Q: The target is an ACT domain-containing protein from Eubacteriales: MERTLRAFIPNEPEVMMRVLALLKRKGYQMSKILMEESTMEAGAWLHITFNAESPLFSGAVNTLCKVVDVSAVEEVD

The starting antibody Fv has these heavy and light chains: VH: QVQLQQSGAELVKPGASVKLSCKASGYDFDDYYMHWVKQRPGQGLEWIGEIDTEDGETNYNQIFEGKATLTVDKSSTTAYLQLSSLTSEDSAVYYCARTLKGKSARFYWGQGTSVTVSS VL: DIVMTQSPSSLTVTAGEKVTMTCKSSQSLQYEGNPLQQLTWYQQIPGQPPKLLIYWASYRDSGVPDRFTGSGSGTDFTLTISSVQAEDLAVYYCQNLYSTPHTFGVGTKLELK

This is the structural model for those sequences.
Amino acid sequence: MERTLRAFIPNEPEVMMRVLALLKRKGYQMSKILMEESTMEAGAWLHITFNAESPLFSGAVNTLCKVVDVSAVEEVD
Amino acid sequence: QVQLQQSGAELVKPGASVKLSCKASGYDFDDYYMHWVKQRPGQGLEWIGEIDTEDGETNYNQIFEGKATLTVDKSSTTAYLQLSSLTSEDSAVYYCARTLKGKSARFYWGQGTSVTVSS
Amino acid sequence: DIVMTQSPSSLTVTAGEKVTMTCKSSQSLQYEGNPLQQLTWYQQIPGQPPKLLIYWASYRDSGVPDRFTGSGSGTDFTLTISSVQAEDLAVYYCQNLYSTPHTFGVGTKLELK
């Protein structure tokens, strides 16, 4: 079953690339990726949908939460 | 769909203990903390504590240490709140609520369980 | 422990009016280097569990009407309802998510005339 996270990061393409590279290195397969500038605070929401072949979802949450530039992680319905 | 199904109302005597349950379904239990919150009739909300559903590690509000014990049963995806040495001060509605572990702020709440302590 | 002070304790207004209520924390709810405020707002209709309205001080939860706006930073936070509706009769609570214990304010009760 596909699951989607969104992470709050600086609105900088290199941060997005580092996050995605890290998840790829850990074996996560991502079927959708969307980065959307925040209208509220300086930064952006990075939405990532993981396909059913990805490793355990909790590992992705933990990985994102350890990134210093990631300010928040939420699961999206 | 996410559901937190809490156990039914309890009528208990002073000095007894009670164990309330919160059955989680529709999501991966191990990905979320479970929180418990107390609300006395006509009063505000008090955070009791949280439990890591994977390893059972707890964080309590100090005012509930000695009163409340949080546990989980991973095989049944159920969280428990045990209240000991009940007094009329413990008469309240008790809510469970979950948050994604890590850097999340979104609580999802159960329907609450009413506990009435009377002689 | 972080103390959350809400004001006013109650408000009585006419439907369609703008309502503003405040929540003040005893210390900043912003981690250094993190732009997101560790503050949530809940709506509690009598007889129901609290419902998440606003998280990180300014983000509306899914399904929350646009008339609800959260703002503020540091220690001073505001919840605004731009045009109060009958279904908005409730008690509104703020909660600290900066540190444990995750304390709540005592609430602001909203009543309609």

Where do they meet?

A: Mainly along target strands carrying Arg3, Phe8, Trp45 and Ser71 to Glu75, with helical Val61 and Cys65 on one flank and the Met40–Glu41 loop on the other. Numbering runs sequentially along each chain. All structures and binding effects here are model predictions, not laboratory measurements.

Q: Heavy Tyr32 hydrogen-bonds to target Glu75, and heavy Lys103 to the target backbone at Cys65, Val70 and Val73. Suppose heavy Y32H and K103E were present. Would this be a poorer binder?

A: Yes, a far poorer one is predicted, with no reliable pose. Glutamate cannot donate lysine's side-chain hydrogen bonds, and histidine may fall short of Glu75.

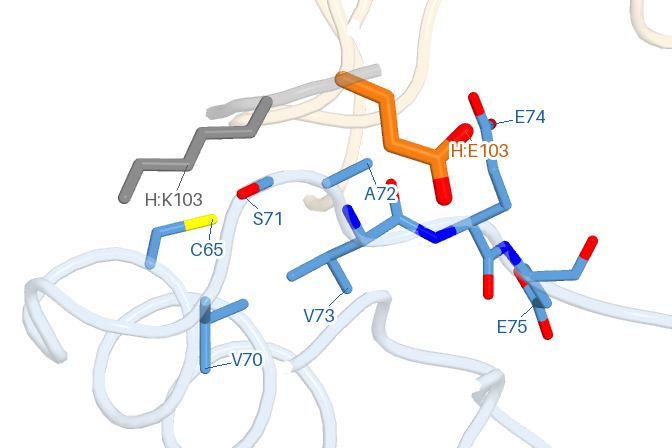
Heavy K103E laid onto the earlier pose near target Cys65 and Val70, with the old side chain gray, the new orange and the target blue. Throughout, dashed lines are the polar contacts of just the one model drawn; some don't hold up in repeat predictions, and the text doesn't count them.

Q: Light Ser58 hydrogen-bonds to target Glu41; light Tyr59 bonds to Ser38 and Glu41 and lies against Met40 and Trp45. How would light S58N and Y59H change the interaction?

A: They likely wouldn't, by prediction, so the start remains the running best. His59 touches only Met40, but Asn58 holds Glu41 and adds Met40, perhaps compensating.

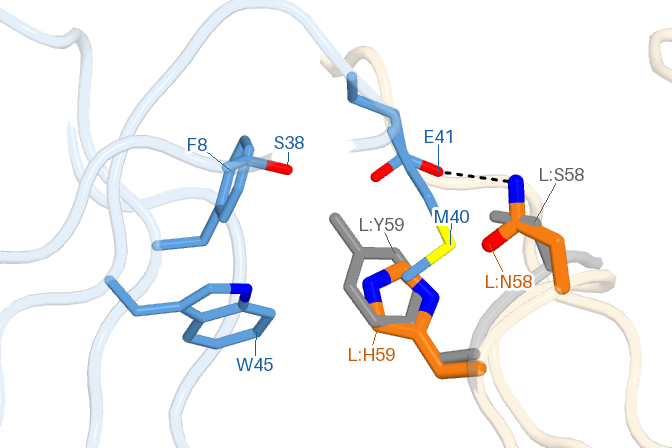
Light S58N and Y59H near target Met40 and Glu41.

Q: Light Pro35 and Leu36 both rest on target Phe8 and Glu41. Should I expect light P35N and L36I to leave binding intact, or change it?

A: Expect a change for the worse, with an uncertain pose. Polar asparagine may suit Phe8 poorly, and isoleucine's early branch may fit awkwardly.

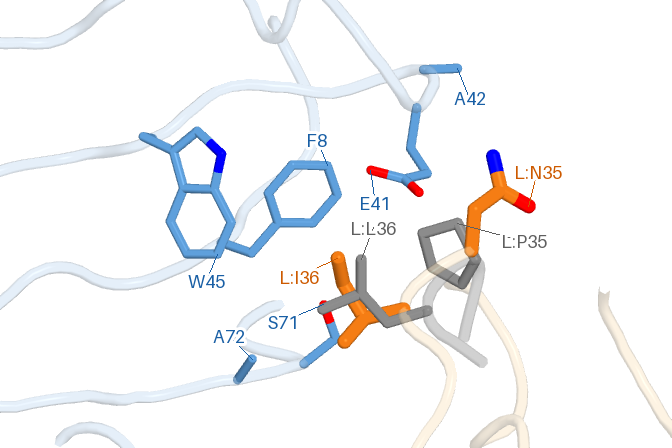
Light P35N and L36I near target Phe8 and Glu41.

Q: Heavy Tyr32 and light Tyr59 each bond to a target glutamate. With heavy Y32D and light Y59D, would binding suffer?

A: Badly, in the prediction, and no dependable pose emerges. The aspartates probably face repulsion from Glu75 and Glu41.

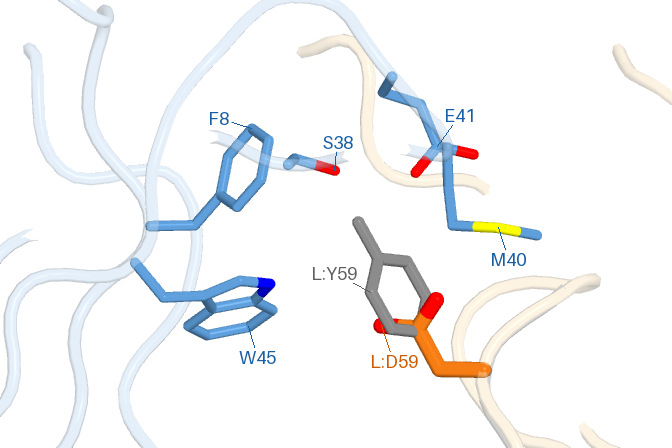
Light Y59D laid onto the earlier pose near target Glu41 and Trp45.

Q: Heavy Ala105 bonds through its backbone to target Glu74, and light Tyr59 covers the Met40 loop. What would heavy A105G and light Y59T do?

A: They would weaken predicted binding. Neither new residue keeps steady contact; glycine may loosen the loop, and threonine may be too short.

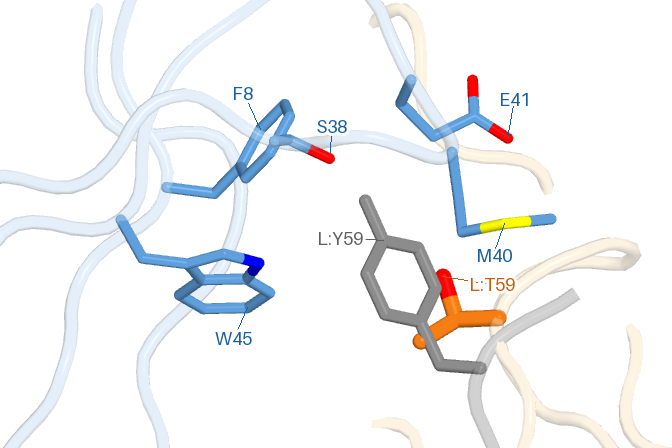
Light Y59T near target Met40, Glu41 and Trp45.

Q: Heavy Asp31 forms a salt bridge with target Arg3, and light Pro35 touches Phe8. Would heavy D31N and light P35A leave binding intact?

A: No, it is predicted to worsen, with the pose in doubt. Asparagine lacks the charge for that bridge, and alanine offers Phe8 less surface; either could matter.

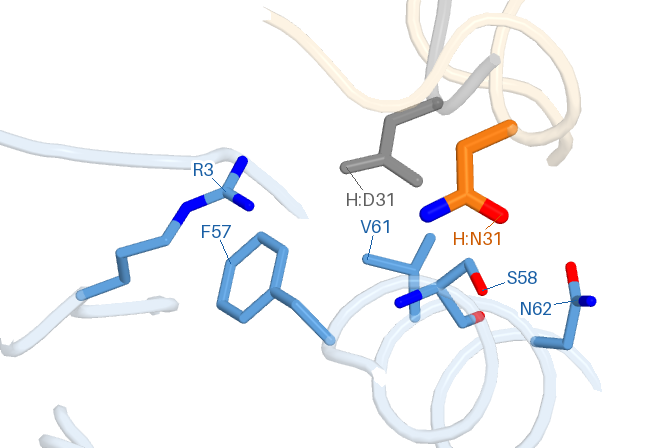
Heavy D31N near target Arg3 and Ser58.

Q: Heavy Arg106 touches target Glu74 and bonds to Glu75's backbone. Suppose heavy R106L were present, with light P35K replacing the proline on Phe8. A poorer binder?

A: Yes, much poorer as modelled, without a trustworthy pose. Leucine removes a positive charge from an acidic patch, while lysine brings one beside a hydrophobic ring, both plausible costs.

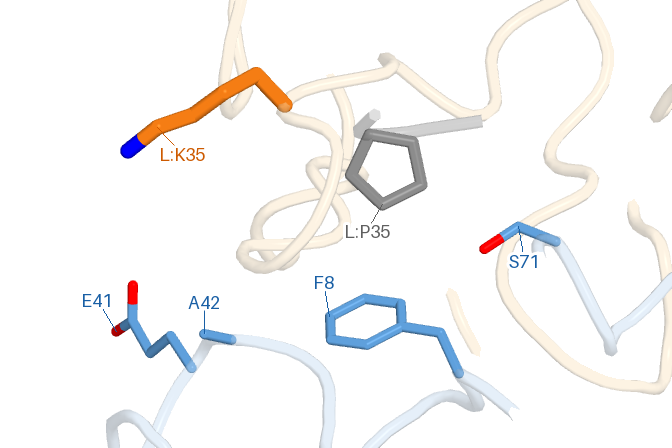
Light P35K near target Phe8 and Glu41.

Q: Heavy Leu100 sits against target Val61, Val73 and Glu74, and light Pro35 against Phe8 and Glu41. How would heavy L100F and light P35L change the interaction?

A: They would greatly strengthen it, by prediction, making this mutant the running best. Phe100 additionally reaches Leu5, Phe57 and Glu75, apparently filling a hydrophobic hollow between helix and sheet. Leu35 touches Phe8, Pro10 and Ser71, bonding to that serine through its backbone. Heavy Arg106 trades its Glu75 bond for a Glu74 salt bridge. The substitutions' separate shares are unknown.

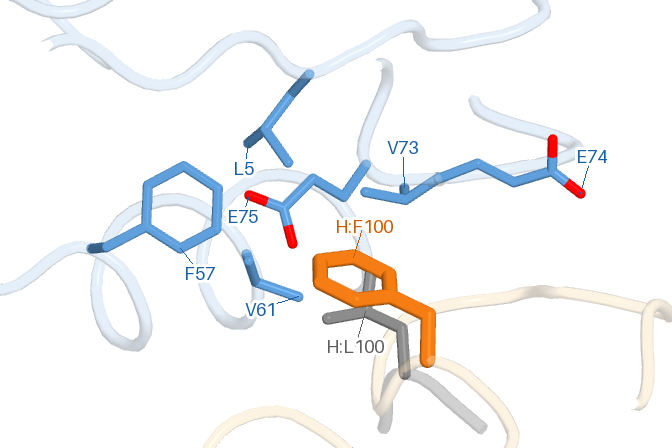
Heavy L100F among target Leu5, Phe57, Val61 and Val73.

Q: On that background, should I expect heavy Y32P and light L35F, replacing contacts with target Glu75 and Phe8 respectively, to change binding?

A: Expect a large change for the worse, and no reliable pose. Proline cannot supply tyrosine's hydrogen bond and may distort the loop; phenylalanine may crowd its neighbours.

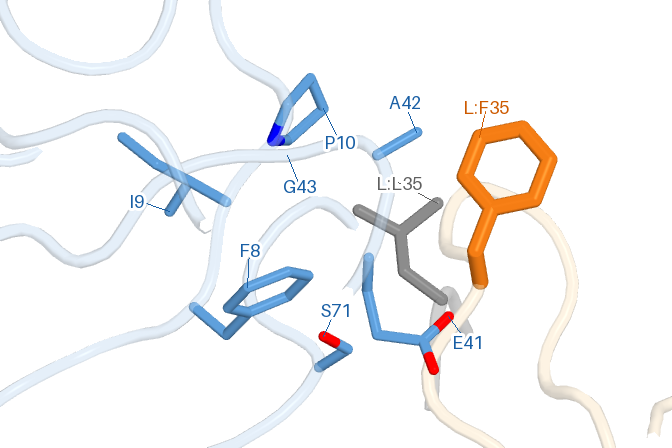
Light L35F near target Phe8, Pro10 and Ser71.

Q: Heavy Ser104 hydrogen-bonds to target Glu74, and light Leu36 touches Phe8 and Ser71. With heavy S104L and light L36F, would this be a poorer binder?

A: No, a better one is predicted, and it becomes the running best. Both new side chains reach Ala72, with Phe36 retaining Phe8 and Ser71. Added nonpolar contact seemingly outweighs lost hydrogen bonds, including the serine's.

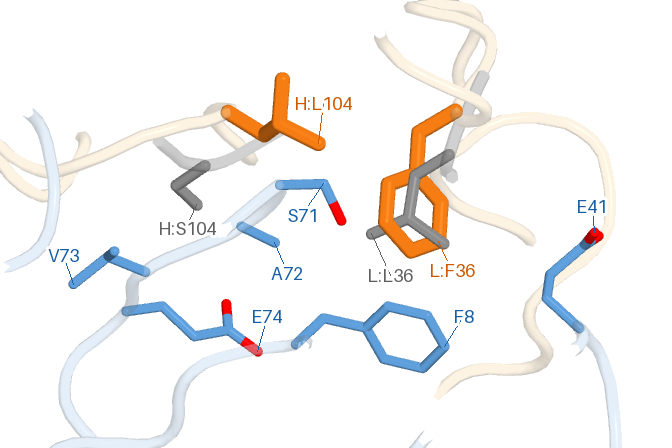
Heavy S104L and light L36F near target Phe8, Ala72 and Glu74.

Q: How would heavy Y32F, at the target Glu75 contact, and light F36H, over Phe8, Ser71 and Ala72, affect things?

A: Computed binding weakens sharply, and the pose is unresolved. Both keep a ring, but Phe32 lacks the bonding hydroxyl, and His36 may be too polar for its patch.

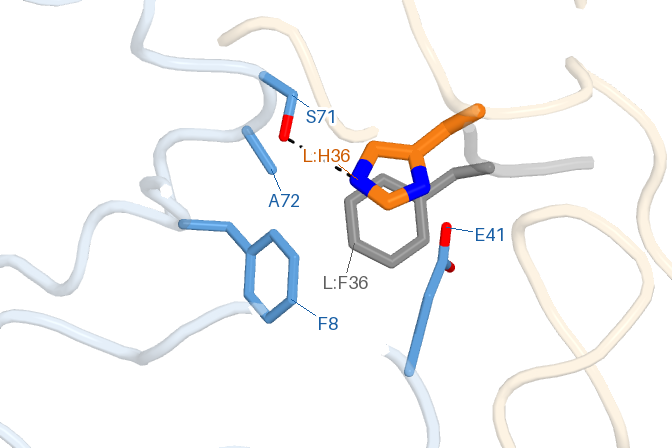
Light F36H near target Phe8, Ser71 and Ala72.

Q: Heavy Asp28 forms a salt bridge with target Arg3, and heavy Phe100 occupies the hollow by Leu5 and Phe57. Would heavy D28E and F100Y leave binding intact?

A: No, a steep decline is predicted. Glu28 leaves Arg3 and merely grazes Leu56 and Ser58, while Tyr100 retains only Val61. The hollow may not accommodate a hydroxyl.

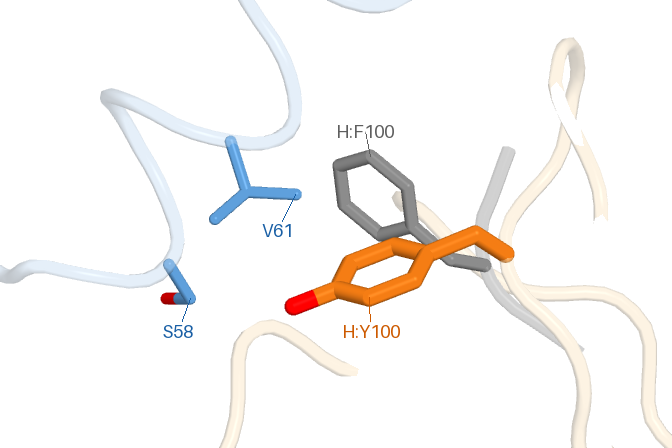
Heavy F100Y near target Ser58 and Val61, with the old binder laid onto the new pose.

Q: Suppose heavy D28T replaced that Arg3 bridge, and light F36M the ring on target Phe8. Would binding suffer?

A: No, it is predicted to improve, and this mutant becomes the running best. Thr28 touches Arg3 without a salt bridge, and Met36 keeps the ring's partners. Light Tyr59 gains Phe8 and light Arg60 gains Met40, while light Leu35 loses Glu41. Flexible methionine may let the light chain settle, though the contacts don't fully explain the gain.

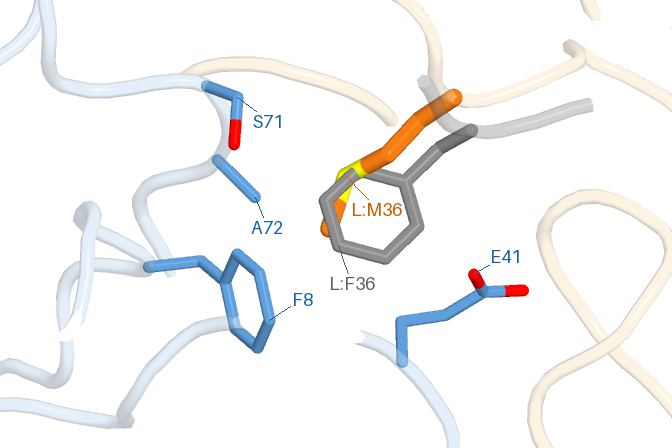
Light F36M near target Phe8, Ser71 and Ala72.

Q: Heavy Lys103 still bonds to the target backbone at Cys65 and Val70, and light Ser58 to Glu41. What would heavy K103E and light S58Y do?

A: They would greatly weaken predicted binding, leaving no credible pose. Glutamate again seems ill-matched to backbone carbonyl oxygens, and tyrosine may be too bulky.

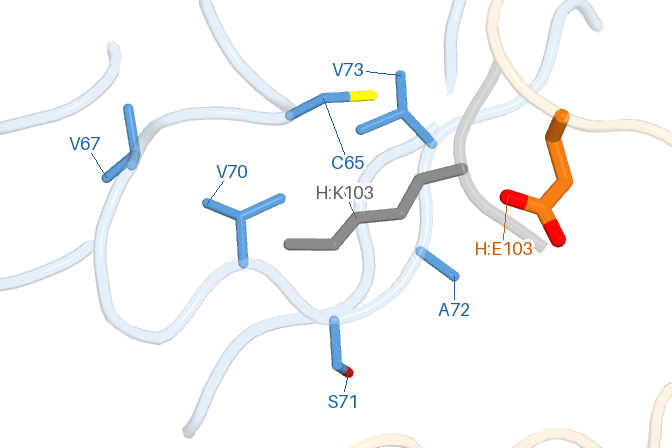
Heavy K103E near target Cys65, Val70 and Val73.

Q: Light Trp56 lies against target Trp45 and Ala72. Should I expect light W56V, with heavy K103M at that backbone-binding lysine, to change binding?

A: Expect it to become far worse. Met103 preserves the packing and the Val73 backbone bond but loses the bonds to Cys65 and Val70. Val56, probably too small, makes no lasting contact. Either loss could be responsible.

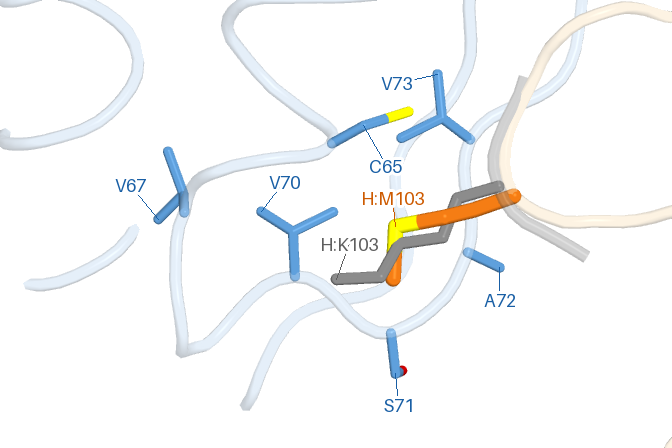
Heavy K103M near target Cys65, Val70 and Val73.

Q: Light Asn34 hydrogen-bonds to target Ser71's backbone, and light Arg60 rests on Met40. With light N34I and R60N, would this be a poorer binder?

A: Yes, far poorer in the model. Neither replacement holds steady contact, and light Met36 loses Ala72. Isoleucine's side chain cannot hydrogen-bond, and asparagine probably lacks arginine's reach.

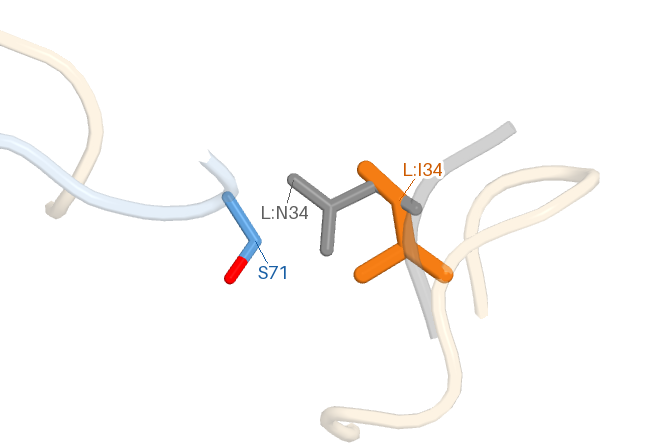
Light N34I near target Ser71.

Q: Which design comes out best overall?

A: The one carrying heavy D28T, L100F and S104L with light P35L and L36M. It has a confidently modelled interface and is predicted to bind far better than the start: VH: QVQLQQSGAELVKPGASVKLSCKASGYTFDDYYMHWVKQRPGQGLEWIGEIDTEDGETNYNQIFEGKATLTVDKSSTTAYLQLSSLTSEDSAVYYCARTFKGKLARFYWGQGTSVTVSS VL: DIVMTQSPSSLTVTAGEKVTMTCKSSQSLQYEGNLMQQLTWYQQIPGQPPKLLIYWASYRDSGVPDRFTGSGSGTDFTLTISSVQAEDLAVYYCQNLYSTPHTFGVGTKLELK

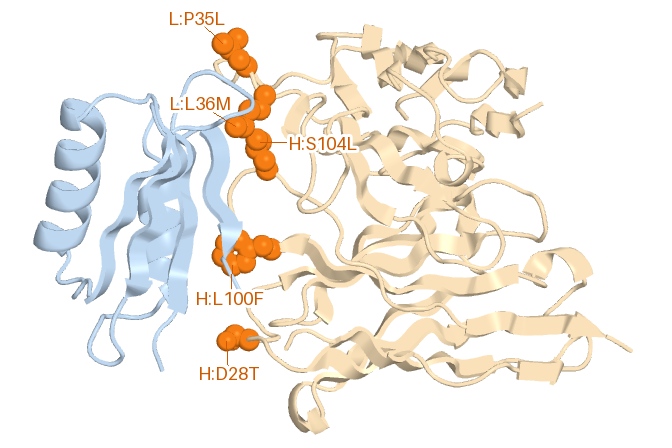
The final complex, target pale blue and binder pale orange, with side chains that differ from the start as orange spheres.

Q: What does this target want from a binder?

A: Substitutions came in pairs, so single-position preferences are inferences. The predictions favor hydrophobic side chains on the target's nonpolar patches: phenylalanine at heavy 100 by Leu5, Phe57 and Val61, leucine at heavy 104 on Ala72, methionine at light 36 on Phe8, and tryptophan at light 56 against Trp45.

They also favor keeping the polar anchors: heavy Lys103 and light Asn34 on exposed target backbone, heavy Tyr32 on Glu75, heavy Arg106 on Glu74, and heavy Asp31 on Arg3. Heavy 28 can do without its charge, and light 58 and 59 tolerate asparagine and histidine together.

They disfavor acidic residues facing the target's glutamates or backbone carbonyls, polar groups on its hydrophobic patches, and replacements too short to reach their partners.